The target is a KaiB domain-containing protein from Gammaproteobacteria.

Target sequence: MTNKNTTPITISKNLLRLFVLGYTPIAKRAIENLNTVCNRSEISANYAFEVINLYDYPEYAEQEKIIATPLLIIKNKPSPMRLIGDLSNKDKVLEALIIGMLNYD

Starting nanobody, numbered sequentially along its chain: EVQLVESGGRLVRTGGSLRLSCAASGFNFLFLNMGWFRQAPGKEREVVAAIRSSDNSTTHASFVKGRFTISRDNAKNTVYLQMNSLKPEDTAVYYCAATPNVEIRRPDEYNYWGQGTQVTVSS

Predicted structure:
């Protein structure tokens, strides 16, 4: 277990990570769009959500092979789903969240 | 459209207690890490305590020394700060703040802020 600054220790939900490079207008839109999609009760019950600012945590860029932001990473099998941009296509975001949810449990 | 509304600030005597409340709306509260900050005249805004949405884990500034406790009620979309053994140096405007950011210790990580509530501790 690393210290709590990097990961929560008791998450039973699938973890959504939204990577940003500062809180630019596009990053703020991505946060709001993701929140809107996650307002569905079945989605919010199955996910925890974190925003990670790469200015504060630059090591994630290499670890997650991040070449563009905002980037949403949704854990999935066989590999994570990755959505780039402001997440304005909410239907596509919702579809990805449903897939991730089904493959998590 | 996110709104944070603090309440509970008032004048209290040294050694007294006070409970601050902050009601949040306009964002899914289950995704919001919540914090209490304070700012005394001529000083920078500083974190008092923060609580994570994911597991309710808390952090408190070292100057708190066990006197303040942050808590949250997800059914009411509300975060609280219980302040005990108040001292004159606790006099400040107290701000509720919210962020989905993983980093919760610094003011610049918080996306949403309340208007503040004045706490004054008299000798």
């Amino acid at each position: 277990m690393t210290n709590k600054n990097t990961t929560p220790i008791t998450i039973s939900k699938n973890l959504l990570r939204l990577f940003v490079l500062g809180y630019t207008p596009i990053a703020k839109r991505a946060i709001e769009n993701l929140n809107t999609v996650c307002n569905r009760s079945e989605i919010s019950a199955n996910y925890a959500f974190e925003v990670i600012n790469l200015y504060d945590y630059p090591e994630y860029a290499e670890q997650e092979k991040i070449i563009a932001t905002p980037l949403l990473i949704i854990k999935n099998k066989p590999s994570p789903m990755r959505l780039i941009g402001d997440l304005s296509n909410k239907d596509k975001v919702l579809e990805a969240l449903i897939i991730g949810m089904l493959n998590y449990d | 459209e996110v709104q944070l509304v603090e309440s509970g600030g008032r004048l209290v005597r040294t050694g007294g207690s006070l409970r601050l409340s902050c009601a949040a709306s306009g964002f899914n509260f289950l995704f919001l890490n919540m914090g209490w900050f304070r700012q005394a005249p001529g000083k920078e805004r500083e974190v008092v305590a923060a609580i994570r949405s994911s597991d309710n884990s808390t952090t408190h500034a070292s100057f708190v020394k066990g006197r303040f406790t942050i808590s949250r009620d997800n059914a009411k979309n509300t975060v609280y700060l219980q302040m005990n053994s108040l001292k004159p140096e606790d006099t400040a405007v107290y701000y509720c703040a919210a962020t989905p950011n993983v980093e919760i210790r610094r003011p610049d990580e918080y996306n949403y802020w309340g208007q503040g509530t004045q706490v004054t501790v008299s000798s």

Every structure and every effect on binding described here is a computer prediction, not a measurement.

Q: The first candidate carries N111L in the binder's CDR3 loop. How does it compare with the starting design?

A: It is expected to be a much stronger binder. N111 only grazes target Y23, whereas leucine rests against it, probably because a nonpolar side chain suits the aromatic ring better than an amide does. This candidate becomes the reference, the design on which further substitutions are made and judged.

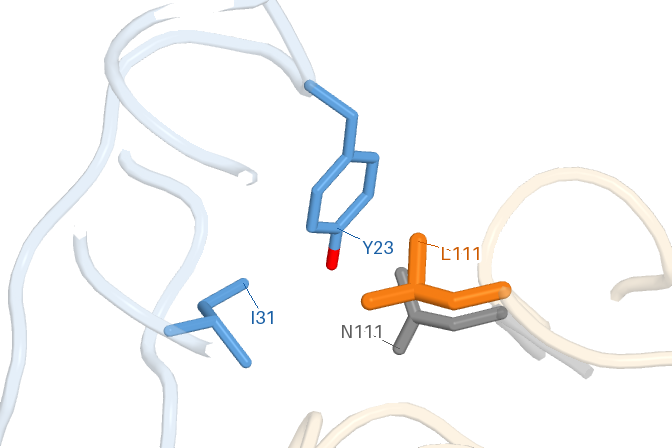
N111L beside target Y23, with the old side chain in gray, the new one in orange and target residues in blue. The close-ups each come from a single predicted structure, whose polar contacts are dashed; the text follows the consensus of the predictions, so the two can differ.

Q: In CDR1, F27L exchanges an aromatic ring for a branched aliphatic side chain. What follows?

A: The substitution is predicted to destabilize the complex severely. F27 lies against the target's helical residues I31 and N35. With leucine, no reliable bound structure emerges, so it is only an inference that the smaller side chain cannot replace the broad ring. F27 stays.

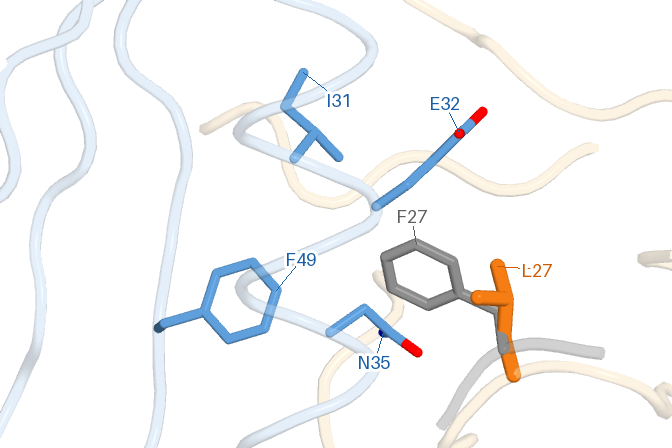
F27L, with target I31, E32, N35 and F49.

Q: What happens when F31D puts a carboxylate into CDR1?

A: Binding is predicted to weaken. Binder F31 touches target C38 and F49. Aspartate still meets F49 and hydrogen-bonds to its backbone, and binder F27 now reaches F49 too, but the C38 contact is gone. The gains apparently do not repay the loss of a large hydrophobic surface, and the reference keeps F31.

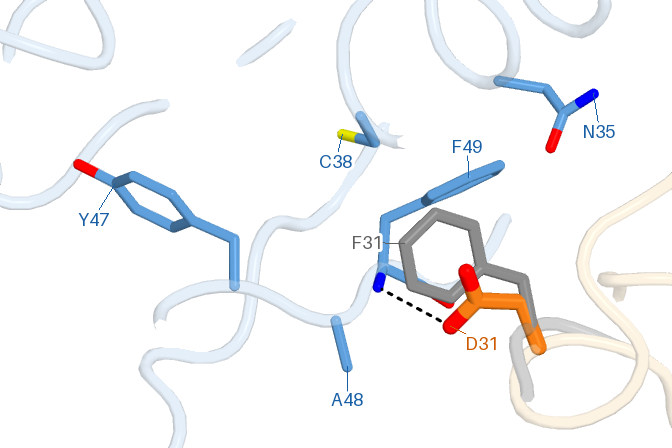
F31D among target residues including C38, Y47 and F49.

Q: Y112G removes a whole side chain from the end of CDR3. How does the candidate fare?

A: Predicted binding is about the same. Y112 forms a hydrogen bond with target E32, while glycine has no lasting contact. That bond seems to be worth little, perhaps because water can satisfy both partners equally well. The substitution is not adopted.

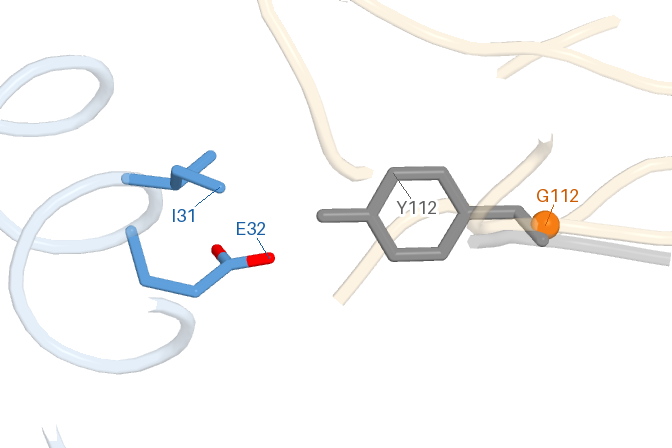
Y112G near target I31 and E32.

Q: What does T58L, in CDR2, do to the complex?

A: The complex is expected to be about as stable as before. The backbone of T58 hydrogen-bonds to target N3, and L58 makes no persistent contact. Chain ends are often mobile, which may be why a bond so near the target's N-terminus is dispensable. The reference is unchanged.

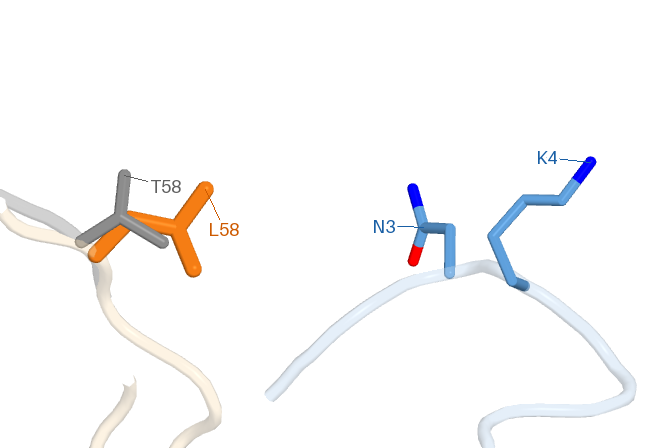
T58L with target N3 and K4.

Q: E103R reverses a charge in CDR3. What is the effect?

A: It is predicted to strengthen binding. E103 hydrogen-bonds to target Y57; arginine lies along both D56 and Y57 and forms a salt bridge with D56. Elsewhere, binder E109 loses its hydrogen bond to target Y23. The benefit may come from removing a negative charge near the acidic D56 as much as from the new contacts. R103 joins L111 in the reference.

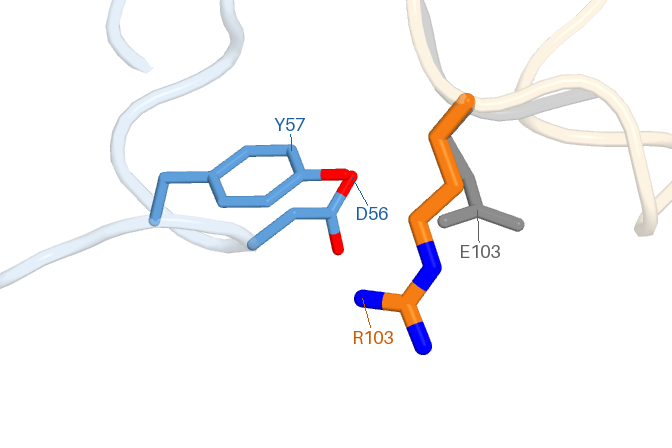
E103R beside target D56 and Y57.

Q: How does the binder respond to P100T in CDR3?

A: It becomes a far poorer predicted binder. P100 nestles against target F49 and V51, and its backbone hydrogen-bonds to that of V51. The threonine candidate cannot be placed on the target with confidence. Proline's ring plausibly both supplies nonpolar contact and holds the loop in shape for pairing with the target strand, so P100 remains.

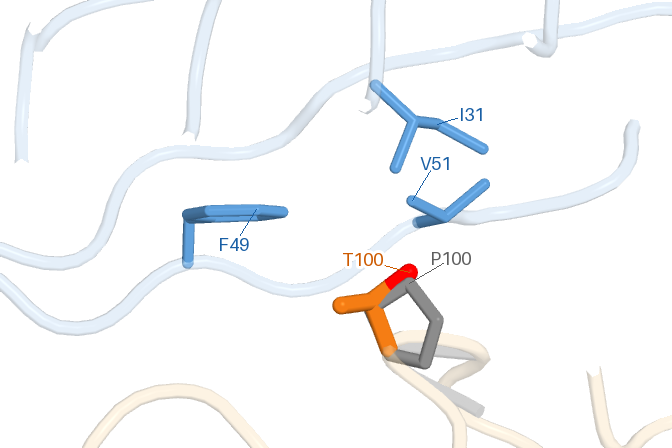
P100T with target I31, F49 and V51.

Q: R103K trades one positive side chain for another. Where does this candidate stand?

A: It is roughly level with the reference in predicted binding. Lysine preserves the contact and salt bridge with target D56 but gives up arginine's contact with Y57, which suggests that touching Y57 from here adds little. The reference retains R103.

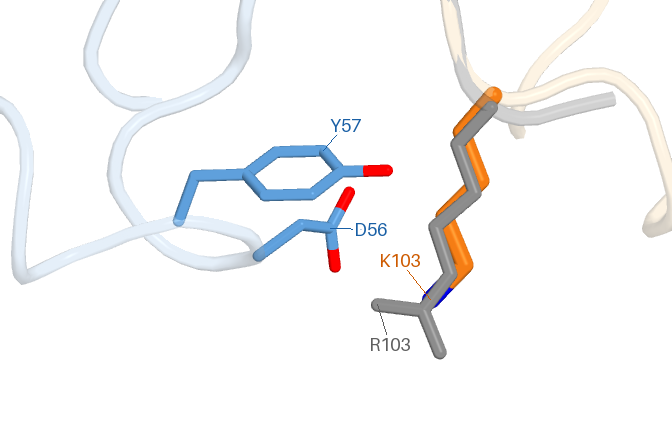
R103K next to target D56 and Y57.

Q: In CDR3, N101L replaces an amide with a nonpolar group of similar size. What results?

A: This is predicted to diminish binding. N101 both touches target Y23 and hydrogen-bonds to it. Leucine contacts Y23 and V51 but cannot form that bond, and the added nonpolar contact seems an inadequate replacement. The candidate is set aside.

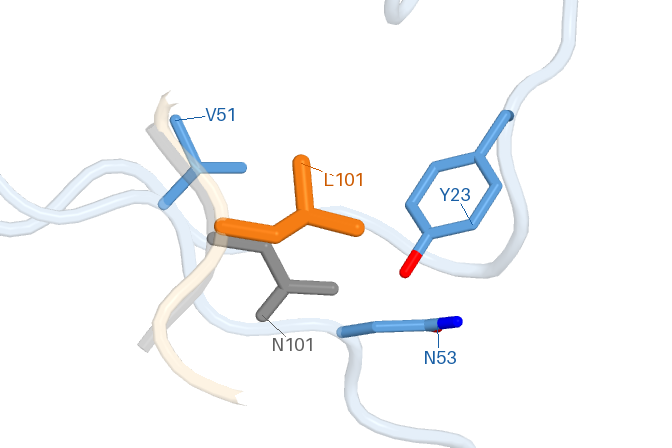
N101L with target Y23, V51 and N53.

Q: What about N101R, which puts a long, positive side chain there?

A: A much weaker binder is expected. No trustworthy arrangement of the complex is found, so there are no new contacts to compare with asparagine's hydrogen bond to target Y23. Arginine may simply be too long for the space, and it is not kept.

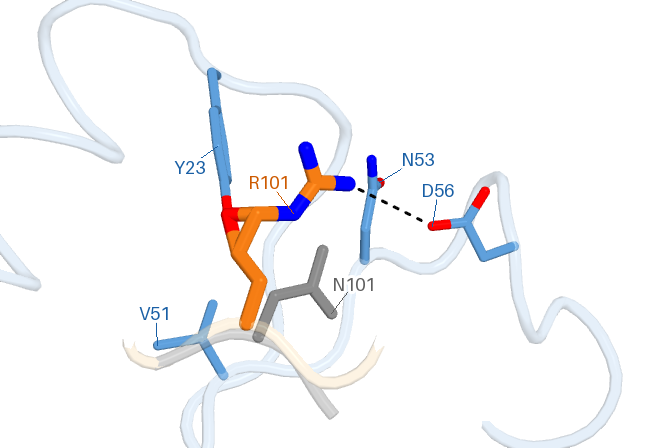
N101R amid target Y23, V51, N53 and D56.

Q: N101W offers the same site a large aromatic ring. How does it do?

A: It is predicted to destabilize the complex greatly. Tryptophan reaches target V20, Y23, V51 and N53, but the hydrogen bond to Y23 disappears, the binder shifts, and binder P100 loses touch with target F49. The ring probably makes room for itself at its neighbors' expense, so touching more residues need not mean a better fit. The reference stands.

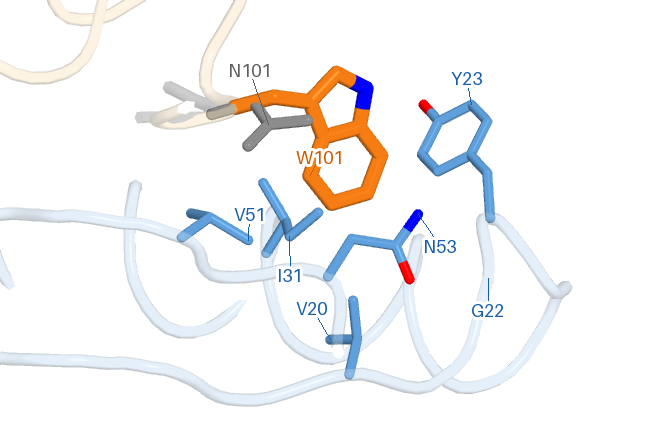
N101W surrounded by target residues including V20, Y23, V51 and N53.

Q: N101D turns the amide into a carboxylate. What does that do?

A: The substitution is predicted to boost binding. Like asparagine, aspartate sits against target Y23 and hydrogen-bonds to it. It also brings a negative charge near target D56, and binder R103 loses its salt bridge to that residue, so the contacts alone do not explain the gain. Possibly a charged acceptor of the same shape makes a better hydrogen bond. D101 is carried forward with R103 and L111.

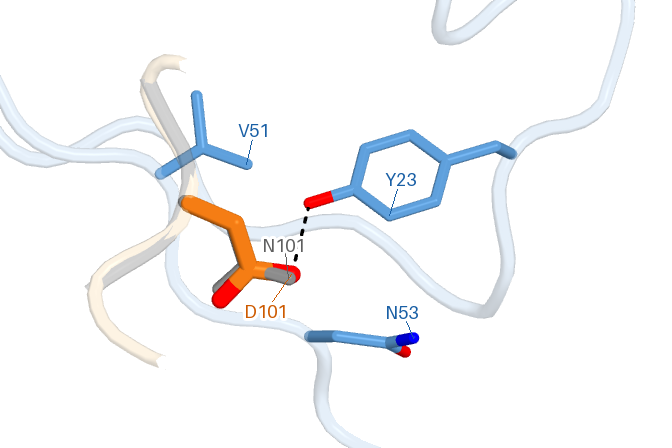
N101D alongside target Y23, V51 and N53.

Q: D101E lengthens that acidic side chain by one carbon. How does the candidate compare?

A: It is a much poorer predicted binder. Glutamate has the same contact and hydrogen bond with target Y23 and is likewise close to D56, while binder R103 even regains its salt bridge. Nothing in these contacts accounts for the drop, though the longer chain may have to adopt a strained shape to reach Y23. D101 stays.

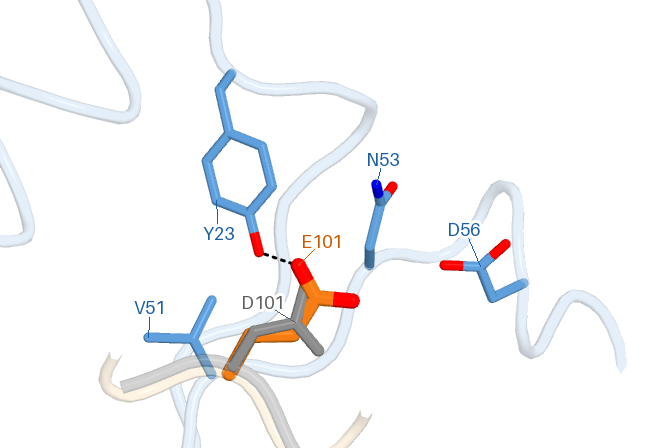
D101E with target Y23, V51, N53 and D56.

Q: What is the effect of R103N, which makes this CDR3 position neutral?

A: Predicted binding hardly moves. In the current reference, arginine leans on target D56 and Y57 without a salt bridge; asparagine hydrogen-bonds to both and stays against Y57. Since lysine and asparagine each match arginine, the advantage over glutamate probably lies in avoiding a negative charge. R103 is retained.

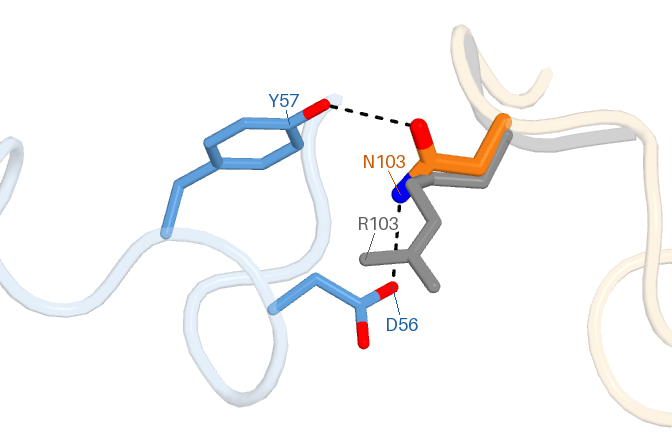
R103N facing target D56 and Y57.

Q: D101I introduces a branched hydrophobic side chain into CDR3. What happens?

A: Binding is predicted to weaken sharply. Isoleucine touches target Y23 and V51 but lacks aspartate's hydrogen bond, and binder L111 loses its contact with Y23. The salt bridge from binder R103 to target D56 returns, yet it apparently cannot offset the losses around Y23. The substitution is dropped.

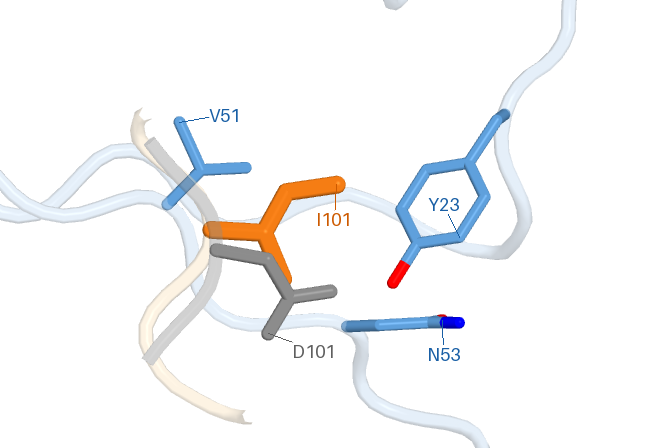
D101I near target Y23, V51 and N53.

Q: Back in CDR1, how does F27H, with its smaller and more polar ring, perform?

A: The candidate is expected to be a far weaker binder. Histidine keeps phenylalanine's contact with target N35 but loses I31. Binder R103 gains a salt bridge to target D56, and binder Y112 a hydrogen bond to target E32, without rescuing it. Covering the nonpolar I31 with a hydrophobic ring appears to matter, and F27 is kept.

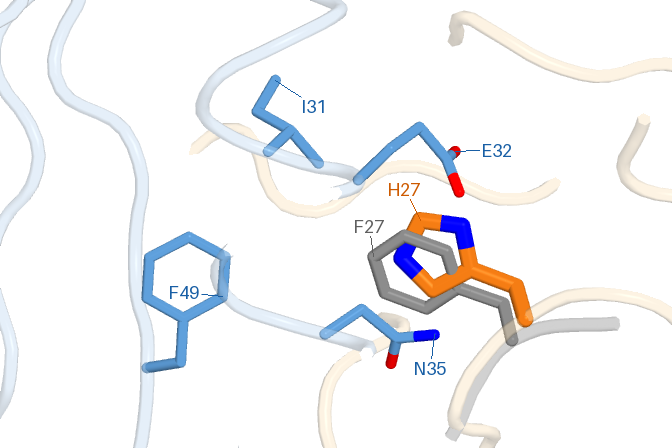
F27H beside target I31, E32, N35 and F49.

Q: F27Y adds a hydroxyl to the ring. What is the outcome?

A: It is predicted to diminish binding. Tyrosine still lies against target I31 and N35 and adds a hydrogen bond to the I31 backbone, but the binder settles differently. Its F31 now touches target Y47, its R103 pairs with D56, and its Y112 bonds to E32. Accommodating the hydroxyl may force a less favorable overall fit despite these additions. Phenylalanine remains in the reference.

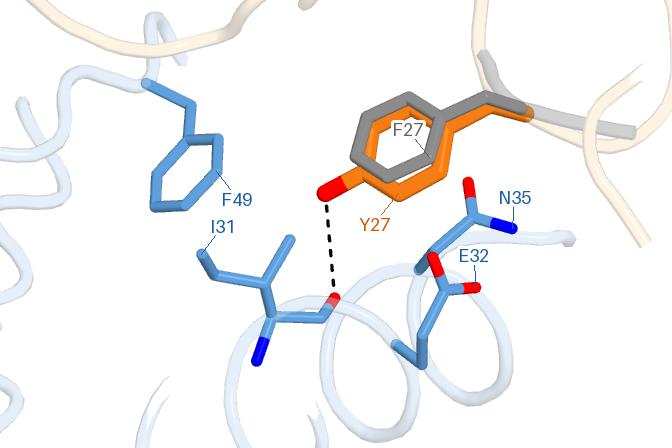
F27Y shown with target I31, E32, N35 and F49.

Q: D108G removes an acidic side chain from CDR3. How does this affect the complex?

A: Its predicted stability is essentially unchanged. Aspartate and glycine both merely brush target Y23, so the position seems peripheral to the interface. The reference keeps D108.

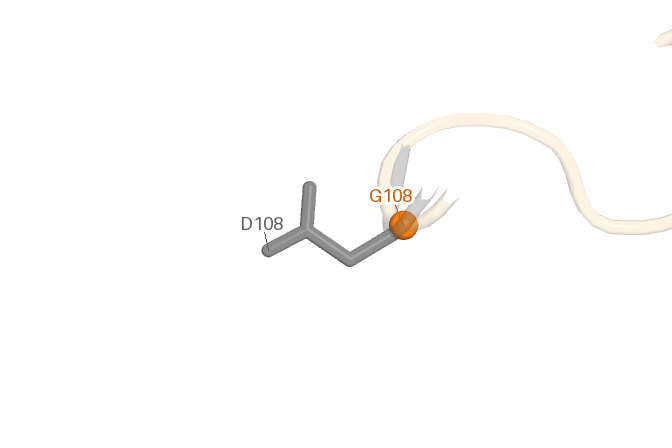
D108G, with no target residue near enough to be drawn.

Q: D101T supplies a small, neutral side chain with a hydroxyl. How does it fare?

A: The result is a poorer predicted binder. Threonine contacts target Y23 and V51 but does not reproduce aspartate's hydrogen bond to Y23. Binder F27 gains contact with target F49, and binder R103 recovers its salt bridge with D56. Being small and polar seems insufficient unless the polar group is placed to bond with Y23, and D101 is retained.

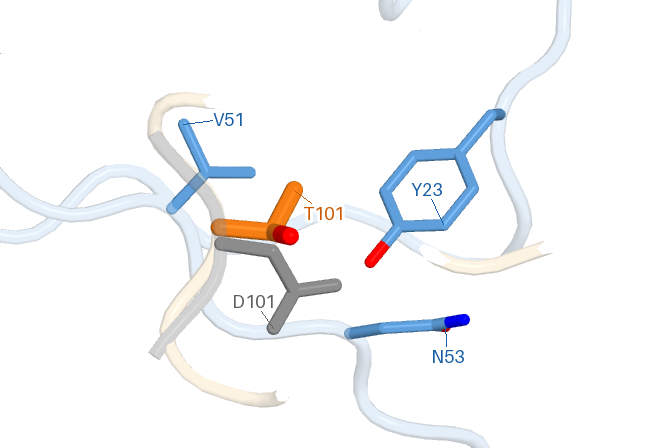
D101T next to target Y23, V51 and N53.

The best design of the series combines N101D, E103R and N111L. It is expected to be a much stronger binder than the starting design, and its interface is modelled with confidence.

Final sequence: EVQLVESGGRLVRTGGSLRLSCAASGFNFLFLNMGWFRQAPGKEREVVAAIRSSDNSTTHASFVKGRFTISRDNAKNTVYLQMNSLKPEDTAVYYCAATPDVRIRRPDEYLYWGQGTQVTVSS

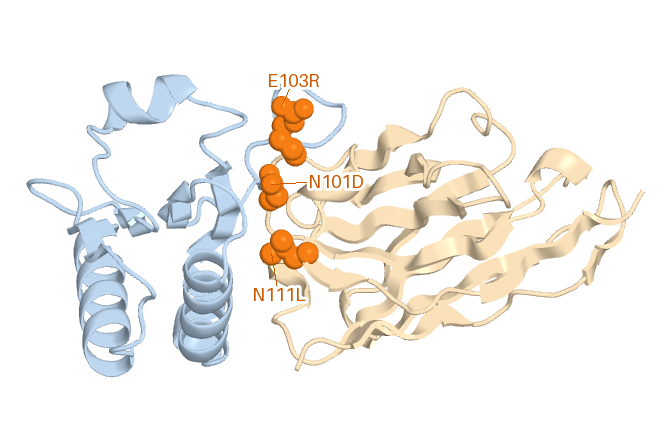
The whole final complex, with the target in pale blue, the binder in pale orange and the side chains that differ from the start as orange spheres.

The predictions favor a binder that engages this target through CDR1 and CDR3. In CDR1 they favor phenylalanine at position 27, against target I31 and N35, and at position 31, against target C38, S44 and F49. In CDR3, P100 and V102 pair their backbones with target V51, although only the proline is tested by substitution. Target Y23 is best served by a nonpolar leucine at binder position 111 and a short, hydrogen-bonding side chain at 101, with aspartate ahead of asparagine. Near target D56 and Y57, binder position 103 accepts arginine, lysine or asparagine, while the substitutions tried at 58, 108 and 112 make little difference.

The predictions argue against leucine, histidine or tyrosine at binder position 27, aspartate at 31, threonine in place of P100, and glutamate at 103. At 101 they disfavor side chains that are longer, bulkier or fail to hydrogen-bond with target Y23, even when these add contacts elsewhere.